The target was the nucleoside deoxyribosyltransferase of Mycobacterium virus Wildcat.

Target sequence: MVVYMKTYIAGPMSGIPEYNHPAFNAMAKRLRDVGIDVLNPAEIDAADPHDMPVQPWEFYLRRDLELVAREVDRMVMLPGWRESKGARLEHHVGKALKMEIVYPSRFEEWFEEQQKKAYQYA

Starting nanobody, numbered sequentially along the chain: EVQLVESGGGVVQPGGSLRLSCVASRITVSSSSMAWYRQTPGNQRDWLATIMRSGLTAYADSVKGRFTVSRDNAKNTVYLQMNSLRPEDTALYYCRDEAGQYWGQGTLVTVSS

The two are predicted to dock like this:
Amino acid sequence: MVVYMKTYIAGPMSGIPEYNHPAFNAMAKRLRDVGIDVLNPAEIDAADPHDMPVQPWEFYLRRDLELVAREVDRMVMLPGWRESKGARLEHHVGKALKMEIVYPSRFEEWFEEQQKKAYQYA
Amino acid sequence: EVQLVESGGGVVQPGGSLRLSCVASRITVSSSSMAWYRQTPGNQRDWLATIMRSGLTAYADSVKGRFTVSRDNAKNTVYLQMNSLRPEDTALYYCRDEAGQYWGQGTLVTVSS
């Protein structure tokens, strides 16, 4: 039986073209392809019809930290996360809450494990 | 056992609108993350939209501004309002209970002139 774990994607956005949304969205698709429920901050930012003007960085940080603390069970760190102030804060919260945290060096091995789990229950 | 029953699919002209419904039994839709996906032949299911337990919503870039996910807790039902439909929206649409990992059987939407 596969344990349900809501998985958050953390990584750098500022200073990268398109706020690095292509990398976030690619990881979200990869996770969903193996049946994982994903909380992807790039999808929230893009989808909110009432978020008309660009907000200060603290607005998004408050929203995302609240979601991480209240709803998230696992965190996937994108390459470059160590250079991102927001991702480091989210990582610190995830460590303090004893979440499962998946680092870029483990992606290939970890995804193979997830695919085996999904196949065993198909 | 949990059942999710989608309905509201049909044939509509480009630019038209449809509202899909997903009626749940043996789960409470407000206690789970509920999502809509779609699938075209020969492809995997694509995520479209999610409504979380809190009521917060998220959308794929391909549908933002055109599709709206919502729920009616009294009817234990999740909706997908689809506006400004395009031929590429033609697909089998599925509702999913993310926490329980249950799928409905789908409802067909065809956008054609």
């Amino acid at each position: 039986m596969v344990v349900y774990m809501k998985t958050y994607i953390a990584g750098p956005m500022s200073g990268i073209p398109e706020y690095n949304h292509p990398a976030f969205n690619a990881m979200a698709k990869r996770l969903r392809d193996v049946g994982i429920d994903v909380l992807n901050p790039a999808e929230i930012d893009a989808a909110d019809p009432h978020d008309m003007p660009v907000q200060p960085w603290e607005f998004y940080l408050r929203r995302d930290l609240e979601l991480v603390a209240r709803e998230v069970d696992r965190m996937v760190m994108l390459p470059g996360w160590r250079e991102s102030k927001g991702a480091r804060l989210e990582h610190h919260v995830g460590k303090a809450l004893k979440m499962e945290i998946v680092y870029p060096s483990r992606f290939e091995e970890w995804f193979e494990e997830q695919q085996k789990k999904a196949y065993q229950y198909a | 056992e949990v059942q999710l029953v989608e309905s509201g699919g049909g044939v509509v002209q480009p630019g038209g609108s449809l509202r899909l419904s997903c009626v749940a039994s043996r789960i409470t839709v407000s206690s789970s993350s509920m999502a809509w996906y779609r699938q075209t032949p020969g492809n995997q299911r694509d995520w479209l939209a999610t409504i979380m337990r809190s009521g917060l919503t998220a959308y794929a870039d391909s549908v933002k501004g055109r599709f709206t996910v919502s729920r009616d807790n009294a009817k234990n039902t999740v909706y997908l309002q689809m506006n400004s439909l395009r031929p590429e929206d033609t697909a089998l649409y599925y509702c999913r209970d993310e926490a329980g990992q249950y799928w409905g059987q789908g409802t067909l939407v065809t956008v054609s002139s």

All structures and binding outcomes described here were predicted by computation, and none was measured.

The first trial changed the binder's Leu56 to Trp in CDR2 and Gln101 to Trp in CDR3, and the variant ranked far lower than the starting design. Leu56 had packed against the target's Ile44 and Leu67, while Gln101 had only grazed its Val2 and Tyr4. With both tryptophans present, the nanobody could not be placed reliably. Either large ring may have been hard to accommodate, but the trial could not separate their effects. The starting design remained the template, the best design so far and the basis for the next edit.

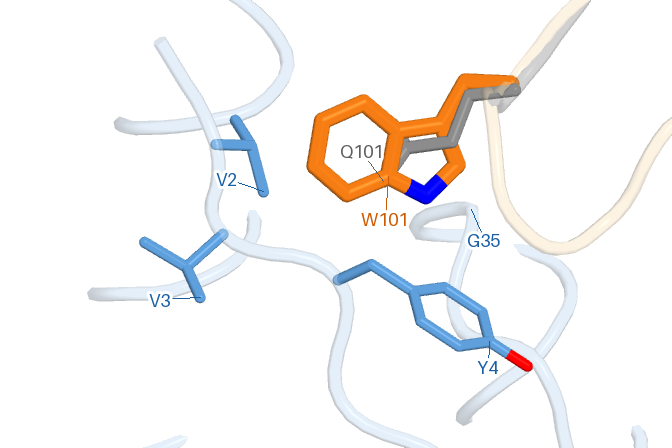
Gln101 to Trp, laid onto the earlier design's pose near target Val2, Val3, Tyr4 and Gly35, with the old side chain gray, the new one orange and target residues blue. Throughout, dashed lines are the polar contacts of just the one model drawn; the text counts only contacts that most of the models share.

Leu56 to Ile, tried alone, was predicted to be neutral. Isoleucine kept the packing against target Ile44 and Leu67, as might be expected of an equally large aliphatic side chain. Nearby, binder Arg53 gained a hydrogen bond to the backbone of target Arg70, and the backbone of binder Ser54 gained one to target Glu71. These brought no net advantage, and the template kept its leucine.

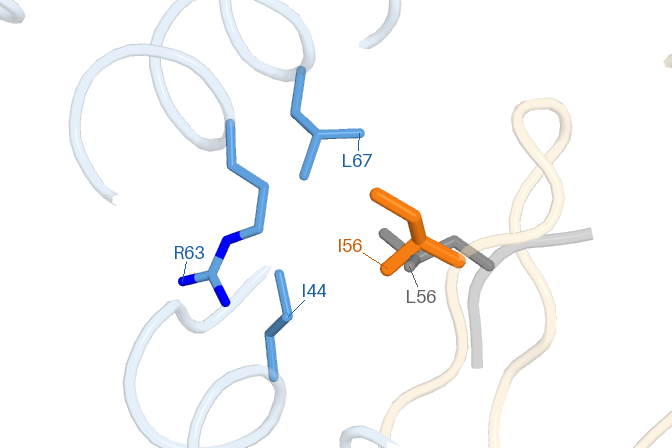
Leu56 to Ile, with target Ile44, Arg63 and Leu67.

Pairing Ser33 to Asp in CDR1 with Ser54 to Ala in CDR2 produced a large predicted loss. Ser33 had hydrogen-bonded to the target's Lys6, and Ser54 had lightly touched its Glu71. An aspartate might seem a natural partner for lysine, but the variant had no dependable pose in which to look for a salt bridge. Neither edit could be blamed individually, and both were dropped.

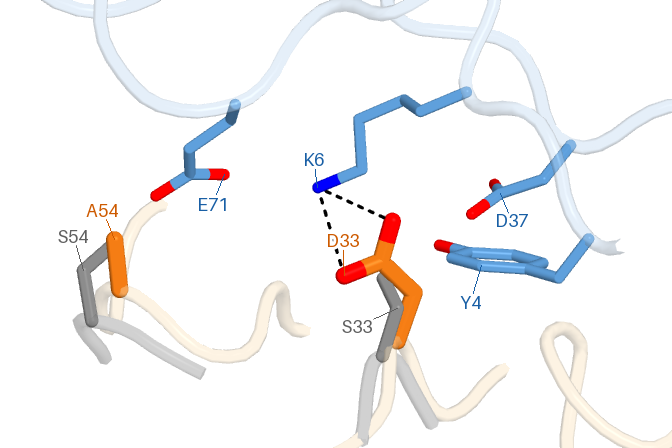
Ser33 to Asp and Ser54 to Ala, with target Tyr4, Lys6, Asp37 and Glu71.

With Ala58 to Val in CDR2, the modelled interface improved. Alanine had packed only against target Glu43, whereas valine reached Ile44 as well. Its two extra methyl groups probably filled space against this helix, adding nonpolar contact without much bulk. Val58 became part of the template.

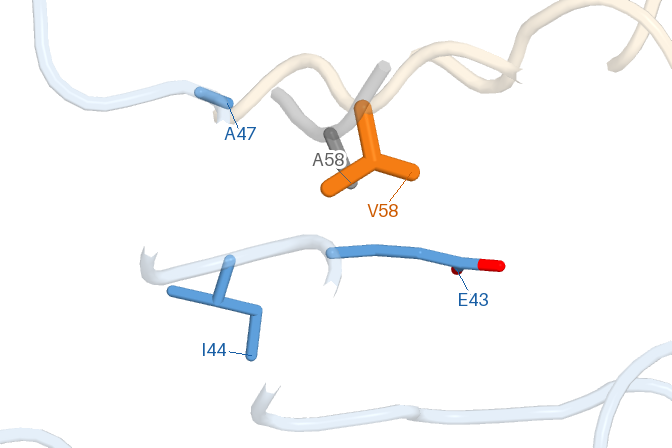
Ala58 to Val, with target Glu43, Ile44 and Ala47.

Next door, Tyr59 to Ile scored far below the new template. The tyrosine had lain against target Ala47 in the starting design but by now had no consistent target contact. Even so, replacing it left the binding pose uncertain. The contacts did not explain this loss, and the edit was discarded.

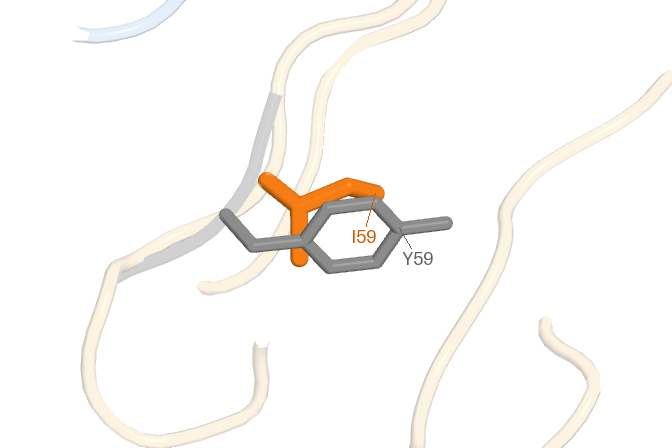
Tyr59 to Ile, with no target residue close enough to be drawn.

In CDR3, Arg96 to Gln was predicted to be strongly deleterious. The arginine had formed a hydrogen bond to the backbone of Gly35, in a target loop, and the glutamine variant yielded no credible pose. Glutamine can also donate hydrogen bonds, but it is shorter and uncharged, so it may have been unable to serve the same backbone carbonyl. Arg96 stayed.

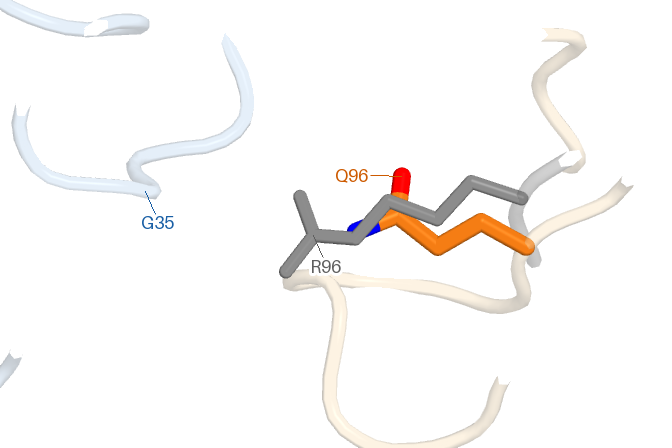
Arg96 to Gln, with target Gly35.

Thr57 to Phe, in CDR2, gave a predicted gain. Both the old and the new side chain merely brushed target Ala47, so direct contact did not account for the improvement. An effect on the conformation of CDR2 was one untested possibility. The template now carried Phe57 alongside Val58.

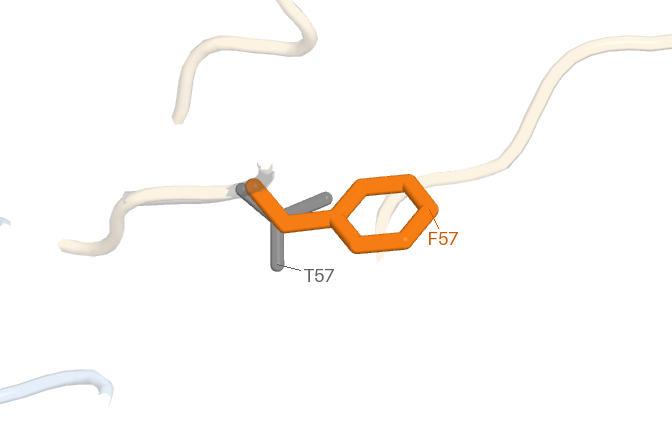
Thr57 to Phe, with no target residue near enough to appear.

Arg96 to Tyr ranked far lower than that template. Arginine had both packed against target Gly35 and hydrogen-bonded to its backbone, while the tyrosine variant could not be docked with confidence. A rigid ring ending in a hydroxyl was apparently no better a substitute than glutamine, which suggested a need for arginine's flexible reach or its charged tip. The edit was rejected.

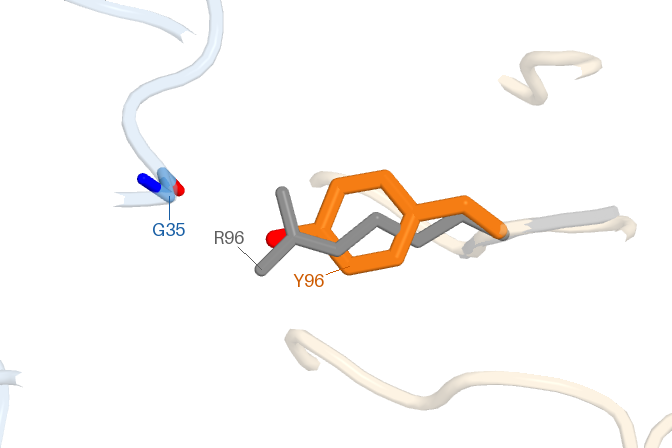
Arg96 to Tyr, laid onto the earlier design's pose beside target Gly35.

Tyr59 to Ile was then tried with Phe57 in place, and the modelled interface deteriorated sharply. As before, the tyrosine had no lasting contact with the target, yet the variant lacked a reliable pose. The ring may have supported the nanobody's own structure, a role that target contacts would not reveal. The template was unchanged.

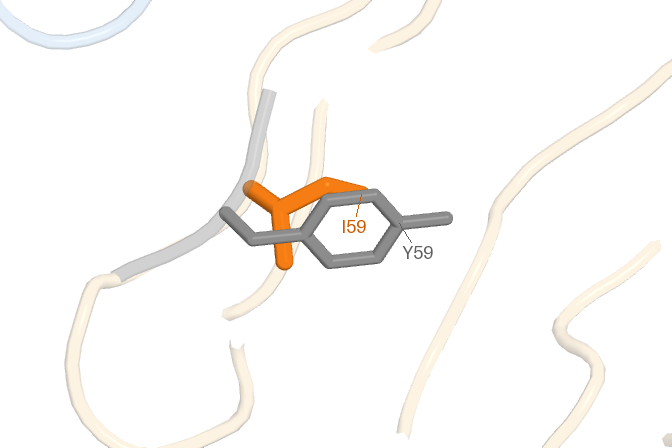
Tyr59 to Ile, shown without target residues because none lies close enough.

The reversion Val58 to Ala brought a large predicted loss. Alanine still packed against target Glu43 but no longer reached Ile44. This mirrored the earlier gain and supported the inference that contact with Ile44 was what made valine useful. Val58 was retained.

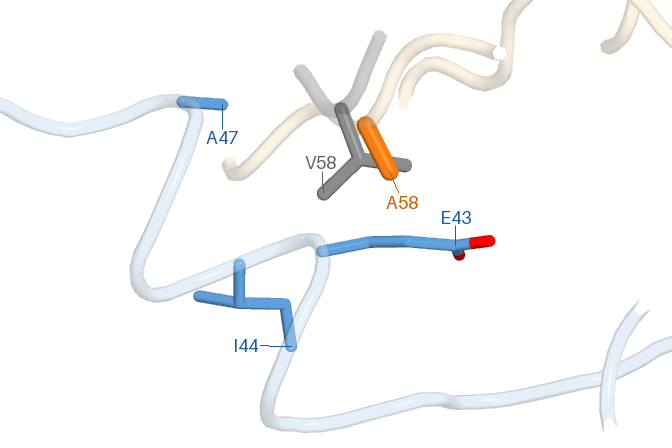
Val58 to Ala, with target Glu43, Ile44 and Ala47.

Gln101 to Tyr scored far below the template. The glutamine had rested lightly against Val2, Val3 and Tyr4 near the target's N terminus, and with tyrosine no trustworthy pose emerged. A light contact evidently did not guarantee room for an aromatic ring. The result also made it plausible, though unproven, that Trp101 had contributed to the loss in the first trial. Gln101 was kept.

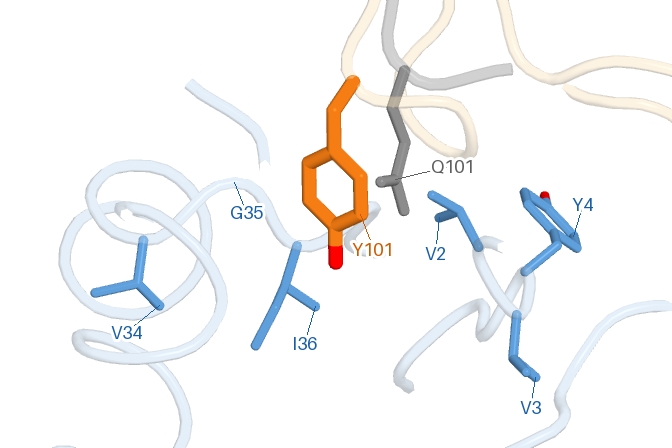
Gln101 to Tyr, with target Val2, Val3, Tyr4, Val34, Gly35 and Ile36.

Val58 to Arg also ranked far lower. Valine's packing against target Glu43 and Ile44 gave way to an unresolved pose, despite the apparent opportunity to pair arginine with the glutamate. Taken with the alanine results, this suggested a snug site where alanine was too small and arginine too long or too polar. The template kept valine.

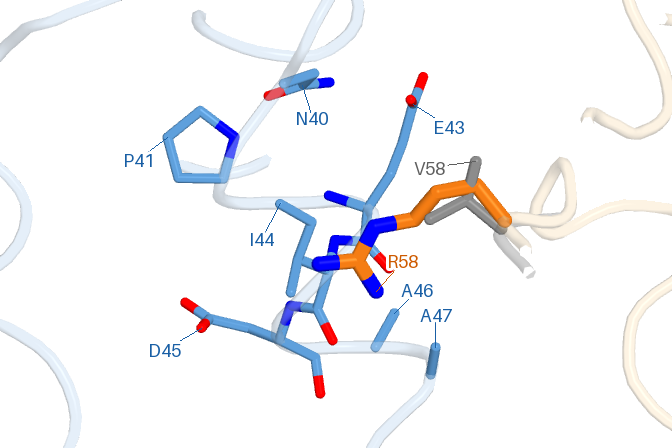
Val58 to Arg, laid onto the earlier design's pose near target Asn40, Pro41 and Glu43 through Ala47.

Leu56 to Ala, combined with Glu98 to Leu in CDR3, was predicted to be highly deleterious. Leu56 had packed against target Ile44, and Glu98 against target Asp37, uncomfortably close to a like charge. Leucine would remove that repulsion but put a nonpolar group beside a carboxylate, while alanine would give up most of the side chain at position 56. The variant could not be positioned reliably, and the two effects could not be disentangled. Neither edit was carried forward.

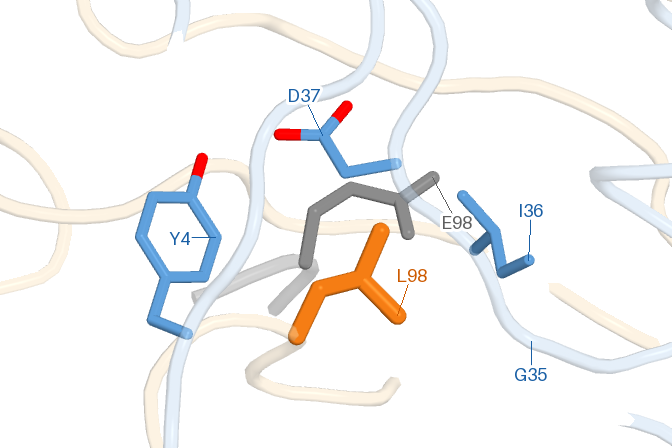
Glu98 to Leu, with target Tyr4, Gly35, Ile36 and Asp37.

Met52 to Glu and Phe57 to Arg, made together in CDR2, scored above the template. Methionine had been making only marginal contact with target Leu39, whereas glutamate formed a salt bridge with target Lys6, though it also sat near the like-charged Asp37. Arg57 just skimmed target Ala47, as phenylalanine had. The salt bridge was the most visible explanation, but neither edit was tested alone, so the credit could not be assigned. Both entered the template.

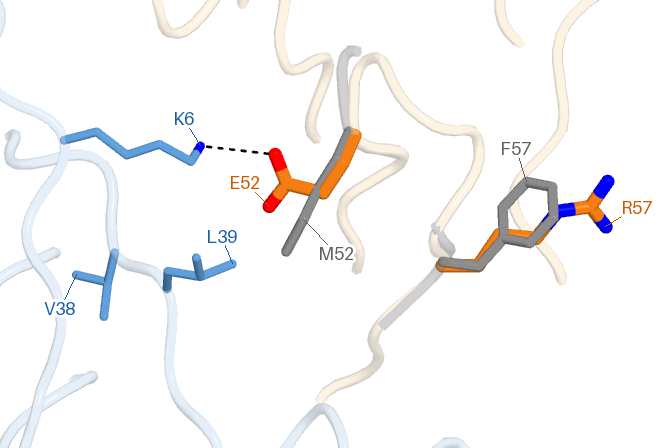
Met52 to Glu and Phe57 to Arg, with target Lys6, Val38 and Leu39.

On this background, Tyr59 to Ile again gave a large predicted loss. This time a pose was obtained, and isoleucine touched target Glu43 as faintly as tyrosine had. Binder Leu56 gained packing against target Leu67, and binder Asp61 gained a hydrogen bond to target Asn25. However, the framework residue Lys64 lost its hydrogen bond to the backbone of target Ala46. Tyr59 may therefore have helped indirectly, by positioning its neighbours, and it was kept.

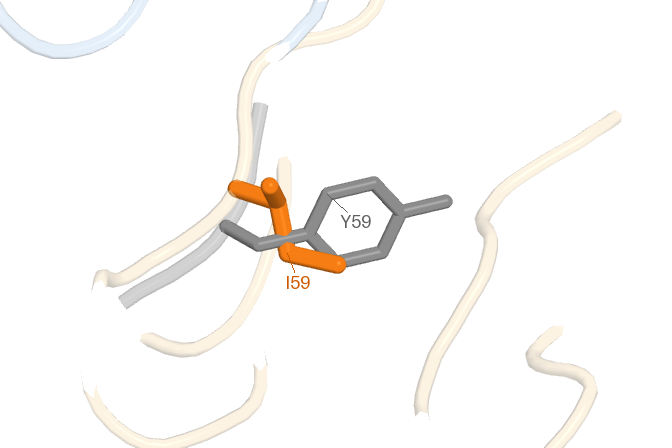
Tyr59 to Ile, with no target residue within drawing range.

When Val58 to Ala was repeated, the modelled interface deteriorated greatly. Contact with target Ile44 disappeared again, leaving only Glu43. The pose also shifted, and binder Lys64 lost both its packing against target Ala46 and its hydrogen bond to that residue's backbone. Valine thus seemed to help seat this whole stretch of the nanobody against the helix, and it stayed.

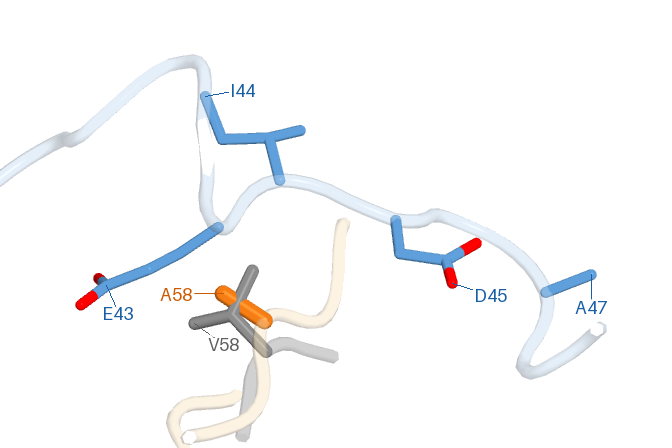
Val58 to Ala, with target Glu43, Ile44, Asp45 and Ala47.

Arg96 to Tyr, retried on the same template, ranked far lower. The template's arginine had still hydrogen-bonded to the backbone of target Gly35, and without it the pose was once more uncertain. The changes in CDR2 had apparently not made this contact dispensable, so Arg96 remained.

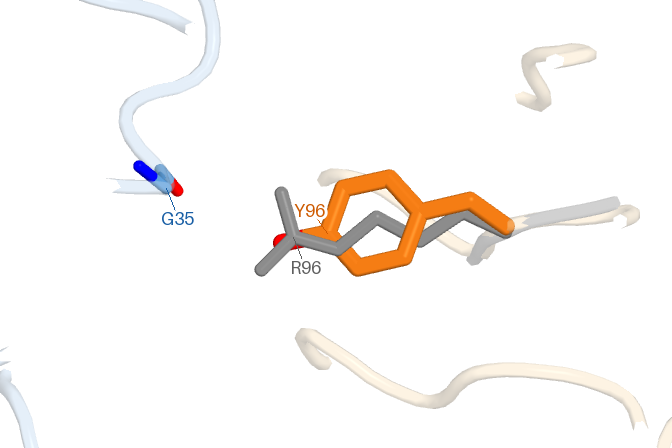
Arg96 to Tyr, overlaid on the earlier design's pose next to target Gly35.

The best design overall carried Met52 to Glu, Thr57 to Arg (by way of Phe) and Ala58 to Val. It ranked far higher than the starting design, and its interface was predicted with confidence.

Final sequence: EVQLVESGGGVVQPGGSLRLSCVASRITVSSSSMAWYRQTPGNQRDWLATIERSGLRVYADSVKGRFTVSRDNAKNTVYLQMNSLRPEDTALYYCRDEAGQYWGQGTLVTVSS

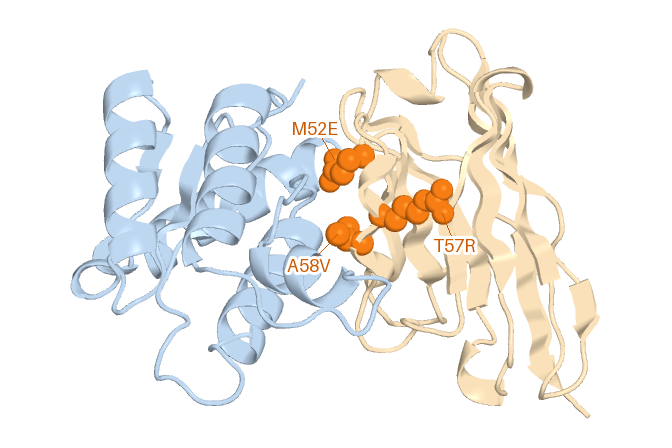
The whole final complex, with the target pale blue, the binder pale orange and the side chains that differ from the start as orange spheres.

The predictions favored a compact, branched hydrophobic residue at binder position 58, with valine covering target Glu43 and Ile44, and leucine or isoleucine at 56, also against Ile44. They favored arginine at 96 for the backbone of target Gly35, glutamine at 101, which finally hydrogen-bonded to the backbone of target Val2, and tyrosine at 59 despite its scant direct contact. Glutamate at 52, facing target Lys6, was favored in combination with arginine at 57.

Several positions that were never edited completed the modelled interface. In the framework, binder Gln44 hydrogen-bonded to the backbone of target Asp33, Trp47 packed against target Arg32 and Glu43, and Lys64 engaged target Ala46. In the loops, binder Arg53 formed a salt bridge with target Glu71, and Ala99 packed against target Tyr4.

The predictions argued against alanine or arginine at binder position 58, isoleucine at 59, glutamine or tyrosine at 96, and tyrosine at 101. Trp56 with Trp101, Asp33 with Ala54, and Ala56 with Leu98 were disfavored as pairs. Binder Glu52 and Glu98 both remained close to the like-charged target Asp37, and whether relieving that repulsion alone would improve predicted binding was left untested.